User: The target is a Roadblock/LAMTOR2 domain-containing protein from Hyphomicrobiales, possibly just one domain of it, and the binder is a 91-residue minibinder.

Target: MQRDDFPSAIRALWTELKLGEPRMVDPEHVRLRIESIGIDLYDSGRGIVLIEAVAGLLSEDPARAARQVSQILRTNLGFLVDGDAGVFLRAAPSGAQSLVATSSYRLDASSTTRFVAKIEDTLRIAEFYAGELKGNDVRLVPARSPTGSIASTEPEAAVIFRP

Starting binder: MSFEEKVKERARELYEEYKDEFDDLAVDLMEAVSEVHIRQFEEGEEGYSGAQFALFLLYGWKLMKEGLSKEEALEKGREILEEILEELRKE

What is the site like?

Model: It spans a helical surface and neighboring strands. The target offers hydrophobic Leu73, Leu77, Leu80, Val81 and Phe88, along with charged Arg46, Arg74, Asp82, Arg90 and Arg106. Every structure and binding outcome here is computed, not measured.

User: Each variant mutates the parent sequence, the best binder so far. Rate tyrosine in place of Phe22, proline in place of Phe41, glutamine in place of Glu42 and isoleucine in place of Glu46 for affinity.

Model: Strongly negative, by prediction. No reliable pose emerges. In the parent, the phenylalanines meet target leucines, and the glutamates pair with the target's Arg90 and Arg106. Removing those charges may hurt, and proline may disrupt helix 2.

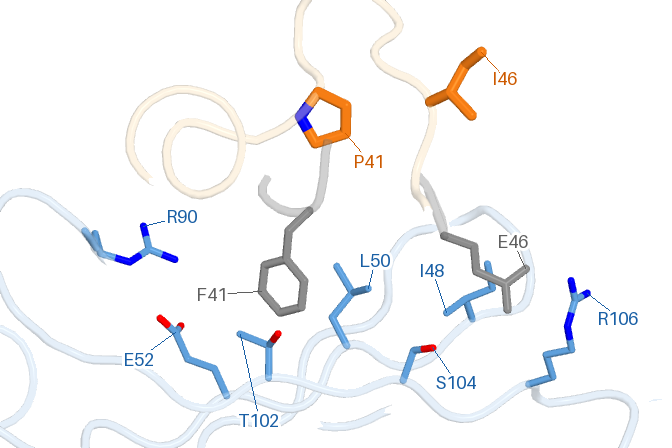
Pro41 and Ile46 overlaid on the parent's pose near the target's Leu50, Thr102 and Arg106, with old side chains gray, new ones orange and target residues blue. Each close-up shows one of several predicted models, with close polar atoms joined by dashes; the text goes by what most predictions agree on, which may be fewer bonds.

User: Is tyrosine in place of His37, arginine in place of Glu45, glycine in place of Ala51 and leucine in place of Ala54 an upgrade or a downgrade?

Model: A predicted downgrade. Tyr37 stays against the target's Phe88 but loses histidine's hydrogen bond to Thr102. Arg45 gives up a salt bridge to the target's Arg46, and Gly51 a backbone hydrogen bond to its Leu80. Leu54's firmer contact with target Leu77 apparently cannot compensate.

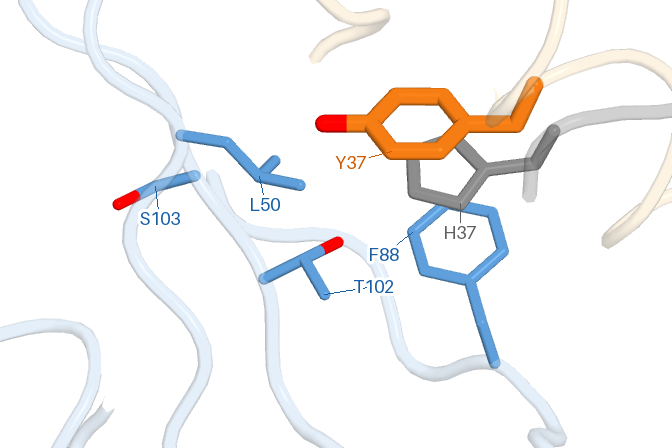
Tyrosine in place of His37, near the target's Phe88 and Thr102.

User: Should tryptophan in place of Glu31 and leucine in place of Phe53 keep, gain or lose binding?

Model: The variant is likely to lose binding. On helix 2, Trp31 adds contact with the target's Arg90 and a hydrogen bond to its Gln97. On helix 3, Leu53 still meets target Phe88. These contacts don't explain the decline.

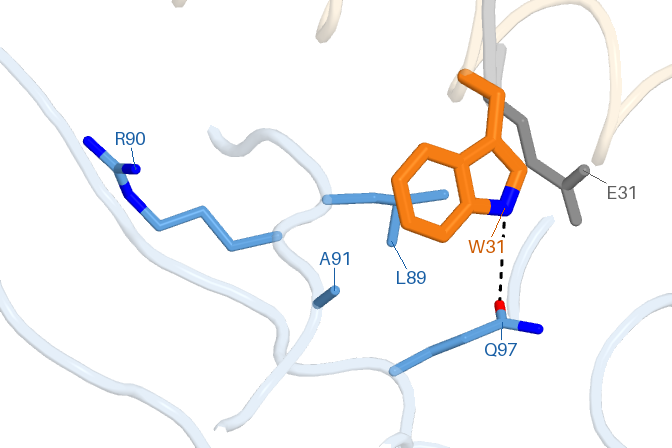
Tryptophan in place of Glu31, near the target's Leu89, Arg90 and Gln97.

User: How do you rate methionine in place of Val33, glutamate in place of Ile38, alanine in place of Gln40 and isoleucine in place of Leu57?

Model: Positive for affinity, most likely, and this becomes the parent sequence. Val33 had no lasting contact, whereas the longer Met33 reaches from helix 2 to the target's Leu77 and Phe88, plausibly burying more hydrophobic surface. Glu38 only grazes target Arg90, Ala40 makes no lasting contact, and Ile57 keeps target Leu77 but loses Leu73. No mutation can be credited alone.

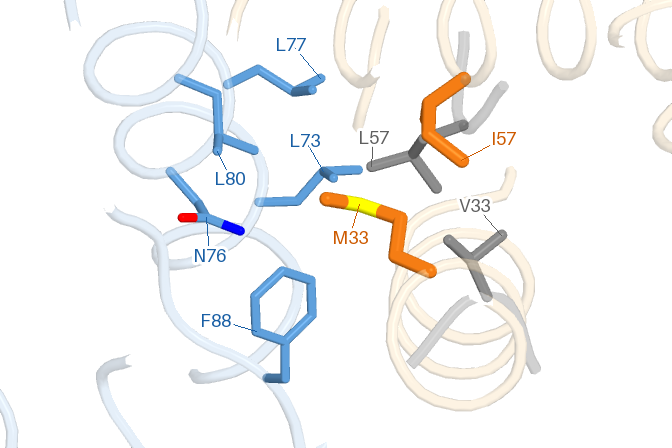
Methionine in place of Val33 and isoleucine in place of Leu57, near the target's Leu73, Leu77 and Phe88.

User: Upgrade or downgrade: threonine in place of Val27 and methionine in place of Phe53?

Model: An expected upgrade, and both carry forward into the parent sequence. Both contacts actually loosen: Thr27 with the target's Ala66 and Val69, Met53 with its Leu80 and Phe88. However, binder Met33 now reaches target Leu80 and binder Phe41 reaches target Tyr42, so the interface may settle better overall.

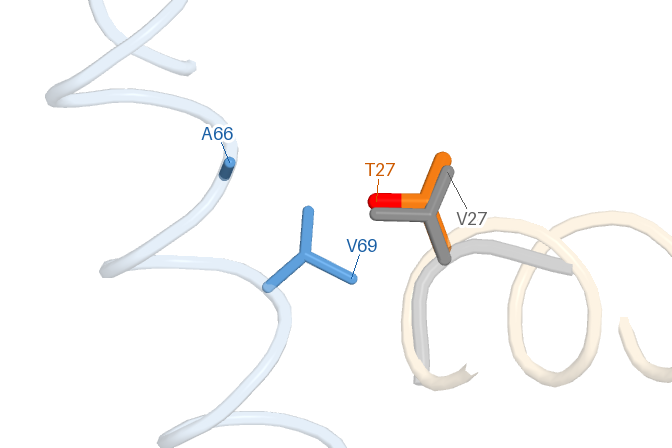
Threonine in place of Val27, near the target's Ala66 and Val69.

User: What happens to binding with arginine in place of Glu4 and lysine in place of Glu45?

Model: A large loss is predicted. Position 4, on helix 1, has no lasting contact either way. Loop residue Glu45 lay lightly against the target's Arg46, which may repel lysine. Binder Asp20 also loses its salt bridge to target Arg74.

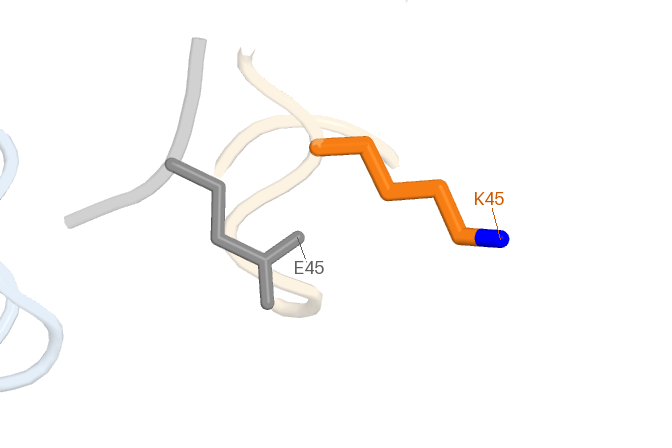
Lysine in place of Glu45, with the parent overlaid on the new pose and no target residue close enough to draw.

User: Rate asparagine in place of Phe41, serine in place of Glu45, lysine in place of Gly50 and leucine in place of Ala51.

Model: Very negative, in the predictions. Asn41 loses the target's Tyr42, and Ser45 loses contact. Lys50 and Leu51 gain side-chain contacts, but their backbone hydrogen bonds to target Asp84 and Leu80 disappear. Small residues may let helix 3 approach closely enough for those bonds.

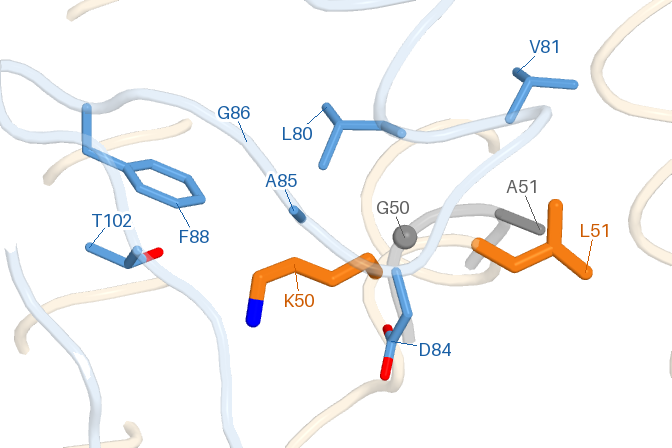
Lysine in place of Gly50 and leucine in place of Ala51, near the target's Leu80, Val81 and Asp84.

User: Would leucine in place of Met33 and glutamate in place of His37 be an upgrade or a downgrade?

Model: A downgrade, as modelled. Leu33 retains the target's Leu80 and Phe88, while Glu37 keeps the hydrogen bond to target Thr102 and adds a salt bridge to Arg90. The contacts offer no clear reason for the drop.

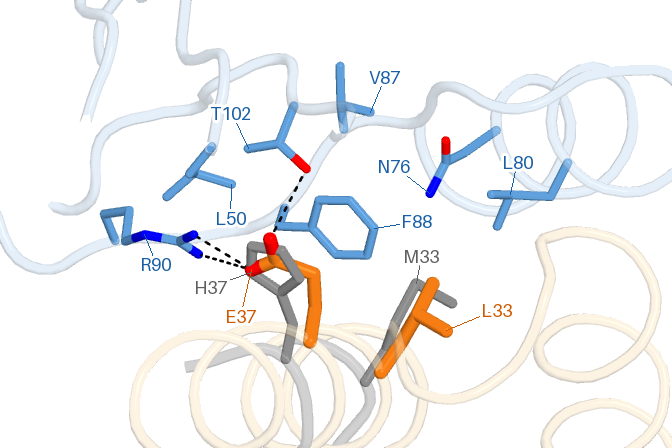
Leucine in place of Met33 and glutamate in place of His37, near the target's Leu80, Phe88, Arg90 and Thr102.

User: Is binding kept, gained or lost with asparagine in place of Asp20, glutamate in place of Met53, leucine in place of Ala54 and valine in place of Ile57?

Model: It is expected to fall sharply. Neutral Asn20 loses the loop's salt bridge to the target's Arg74, and shorter Val57 no longer reaches its Leu77. Glu53 puts a charge against target Phe88, probably at a cost, though Leu54 fits against target Leu77 and Val81.

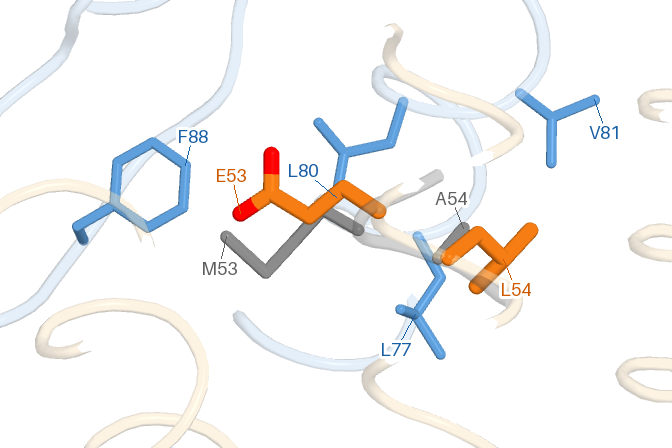
Leucine in place of Ala54 and glutamate in place of Met53, near the target's Leu77, Val81 and Phe88.

User: How would you rate lysine in place of Arg12, asparagine in place of Glu31, aspartate in place of Glu46 and asparagine in place of Ala51?

Model: Strongly negative for predicted affinity. Lys12 and Asp46 keep their charges yet lose their salt bridges to the target's Asp82 and Arg106, suggesting that reach and geometry matter. Asn31 meets target Leu89, but Asn51 loses the backbone bond to target Leu80.

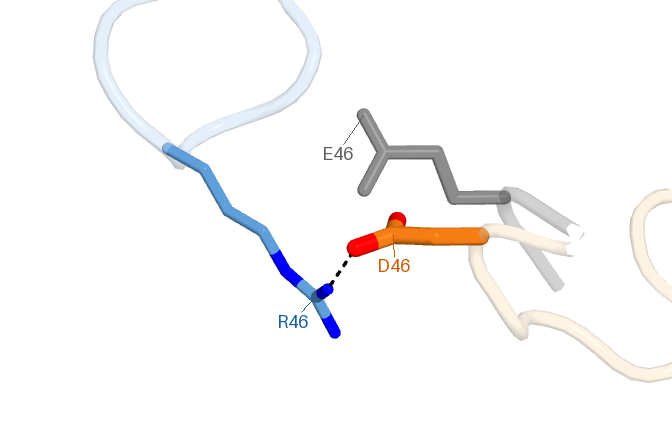
Aspartate in place of Glu46 near the target's Arg46, with the parent overlaid on the new pose.

User: Upgrade or downgrade: asparagine in place of Arg12, leucine in place of Tyr15, alanine in place of Phe22 and valine in place of Ala54?

Model: A steep predicted downgrade. Asn12 loses the bridge to the target's Asp82. On helix 1, Leu15 lacks tyrosine's hydroxyl and loses the hydrogen bond to the target's Arg74 backbone. Ala22 abandons target Leu73 and Leu77. Val54's closer fit against target Leu77 and Val81 seems insufficient recompense.

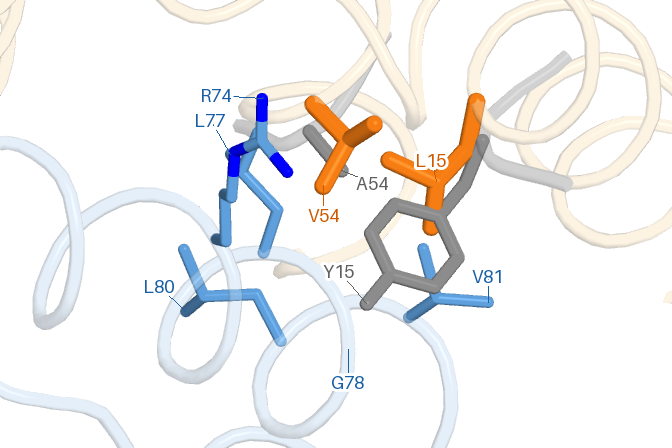
Leucine in place of Tyr15 and valine in place of Ala54, near the target's Arg74, Leu77 and Val81.

User: Does binding hold with tyrosine in place of Phe41, proline in place of Glu43, threonine in place of Glu46 and tyrosine in place of Ile57?

Model: It is likely to drop heavily. Tyr41 loses the target's Tyr42, Pro43 the backbone bond to its Arg46, and Thr46 the bridge to its Arg106. Tyr57 trades target Leu77 for Leu73 and a hydrogen bond to the Val87 backbone, apparently too little in return.

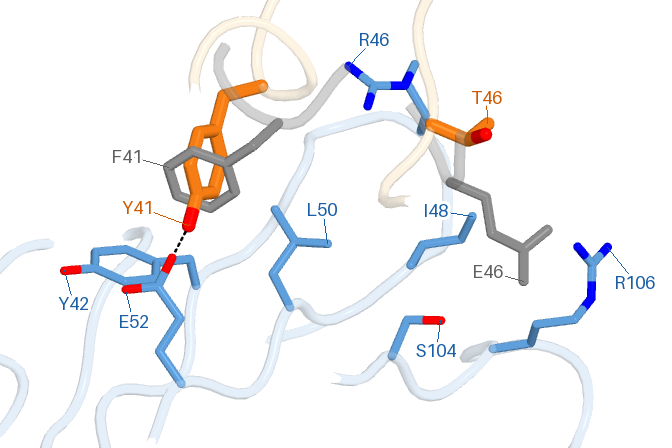
Tyrosine in place of Phe41 and threonine in place of Glu46, near the target's Tyr42, Ile48, Leu50 and Arg106.

User: Rate arginine in place of Glu31 and alanine in place of Glu45.

Model: Very negative, most likely. Only light contacts vanish at these positions, with the target's Leu89 and around its Arg46, though binder Ile57 also leaves target Leu77. Losing negative charge facing an arginine-bearing surface may contribute.

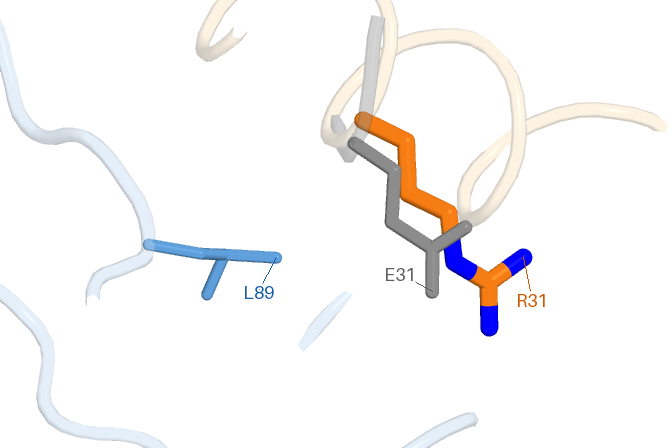
Arginine in place of Glu31, near the target's Leu89.

User: Is asparagine in place of both Ser34 and Ile57 an upgrade or a downgrade?

Model: A major downgrade is predicted. Ser34, on helix 2, hydrogen-bonds to the target's Leu89 backbone, whereas the larger Asn34 bonds to its Arg90 instead. Polar Asn57 leaves target Leu77, probably weakening the hydrophobic center.

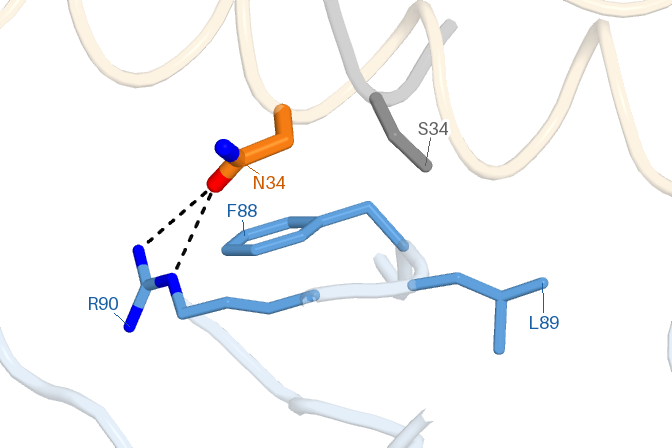
Asparagine in place of Ser34, near the target's Phe88, Leu89 and Arg90.

User: Keep, gain or lose, for valine in place of Arg12 and isoleucine in place of Ala26?

Model: Binding is expected to weaken. Val12 touches the target's Leu77 but cannot pair with its Asp82. Bulkier Ile26, on helix 2, exchanges target Ser70 for Ala66. The pose shifts, perhaps from crowding, and binder Tyr15 loses its hydrogen bond.

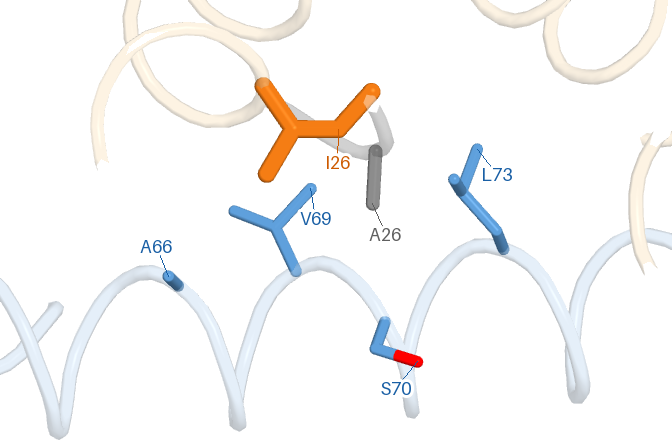
Isoleucine in place of Ala26, near the target's Ala66, Val69, Ser70 and Leu73.

User: Which design is best overall, and what does this target want?

Model: The best carries Thr27, Met33, Glu38, Ala40, Met53 and Ile57. It is predicted to bind far better than the starting binder, with a confidently modelled interface.

Final binder: MSFEEKVKERARELYEEYKDEFDDLATDLMEAMSEVHERAFEEGEEGYSGAQMALFILYGWKLMKEGLSKEEALEKGREILEEILEELRKE

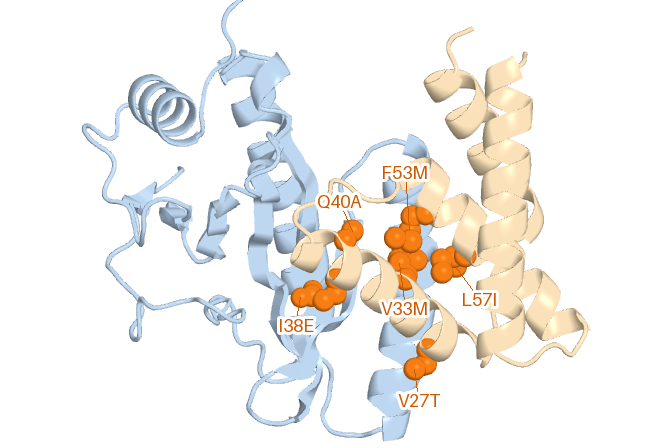
The final complex, with the target pale blue, the binder pale orange and side chains that differ from the start as orange spheres.

Because mutations came in groups, preferences at individual positions are inferences. The predictions favor a hydrophobic center: binder Phe22, Met30, Met33 and Ile57 covering the target's Leu73, Leu77, Leu80 and Phe88, with binder Phe41 against target Tyr42 and Leu50. They favor hydrogen bonds from binder Tyr15, Ser34 and His37, and small residues at binder positions 26, 50 and 51.

Around that center, they favor salt bridges from binder Arg12, Asp20, Glu38 and Glu46 to the target's Asp82, Arg74, Arg90 and Arg106, respectively. They argue against shortening or neutralizing those charged side chains, replacing binder Glu45, or putting proline near the end of helix 2 or polar residues at binder position 57.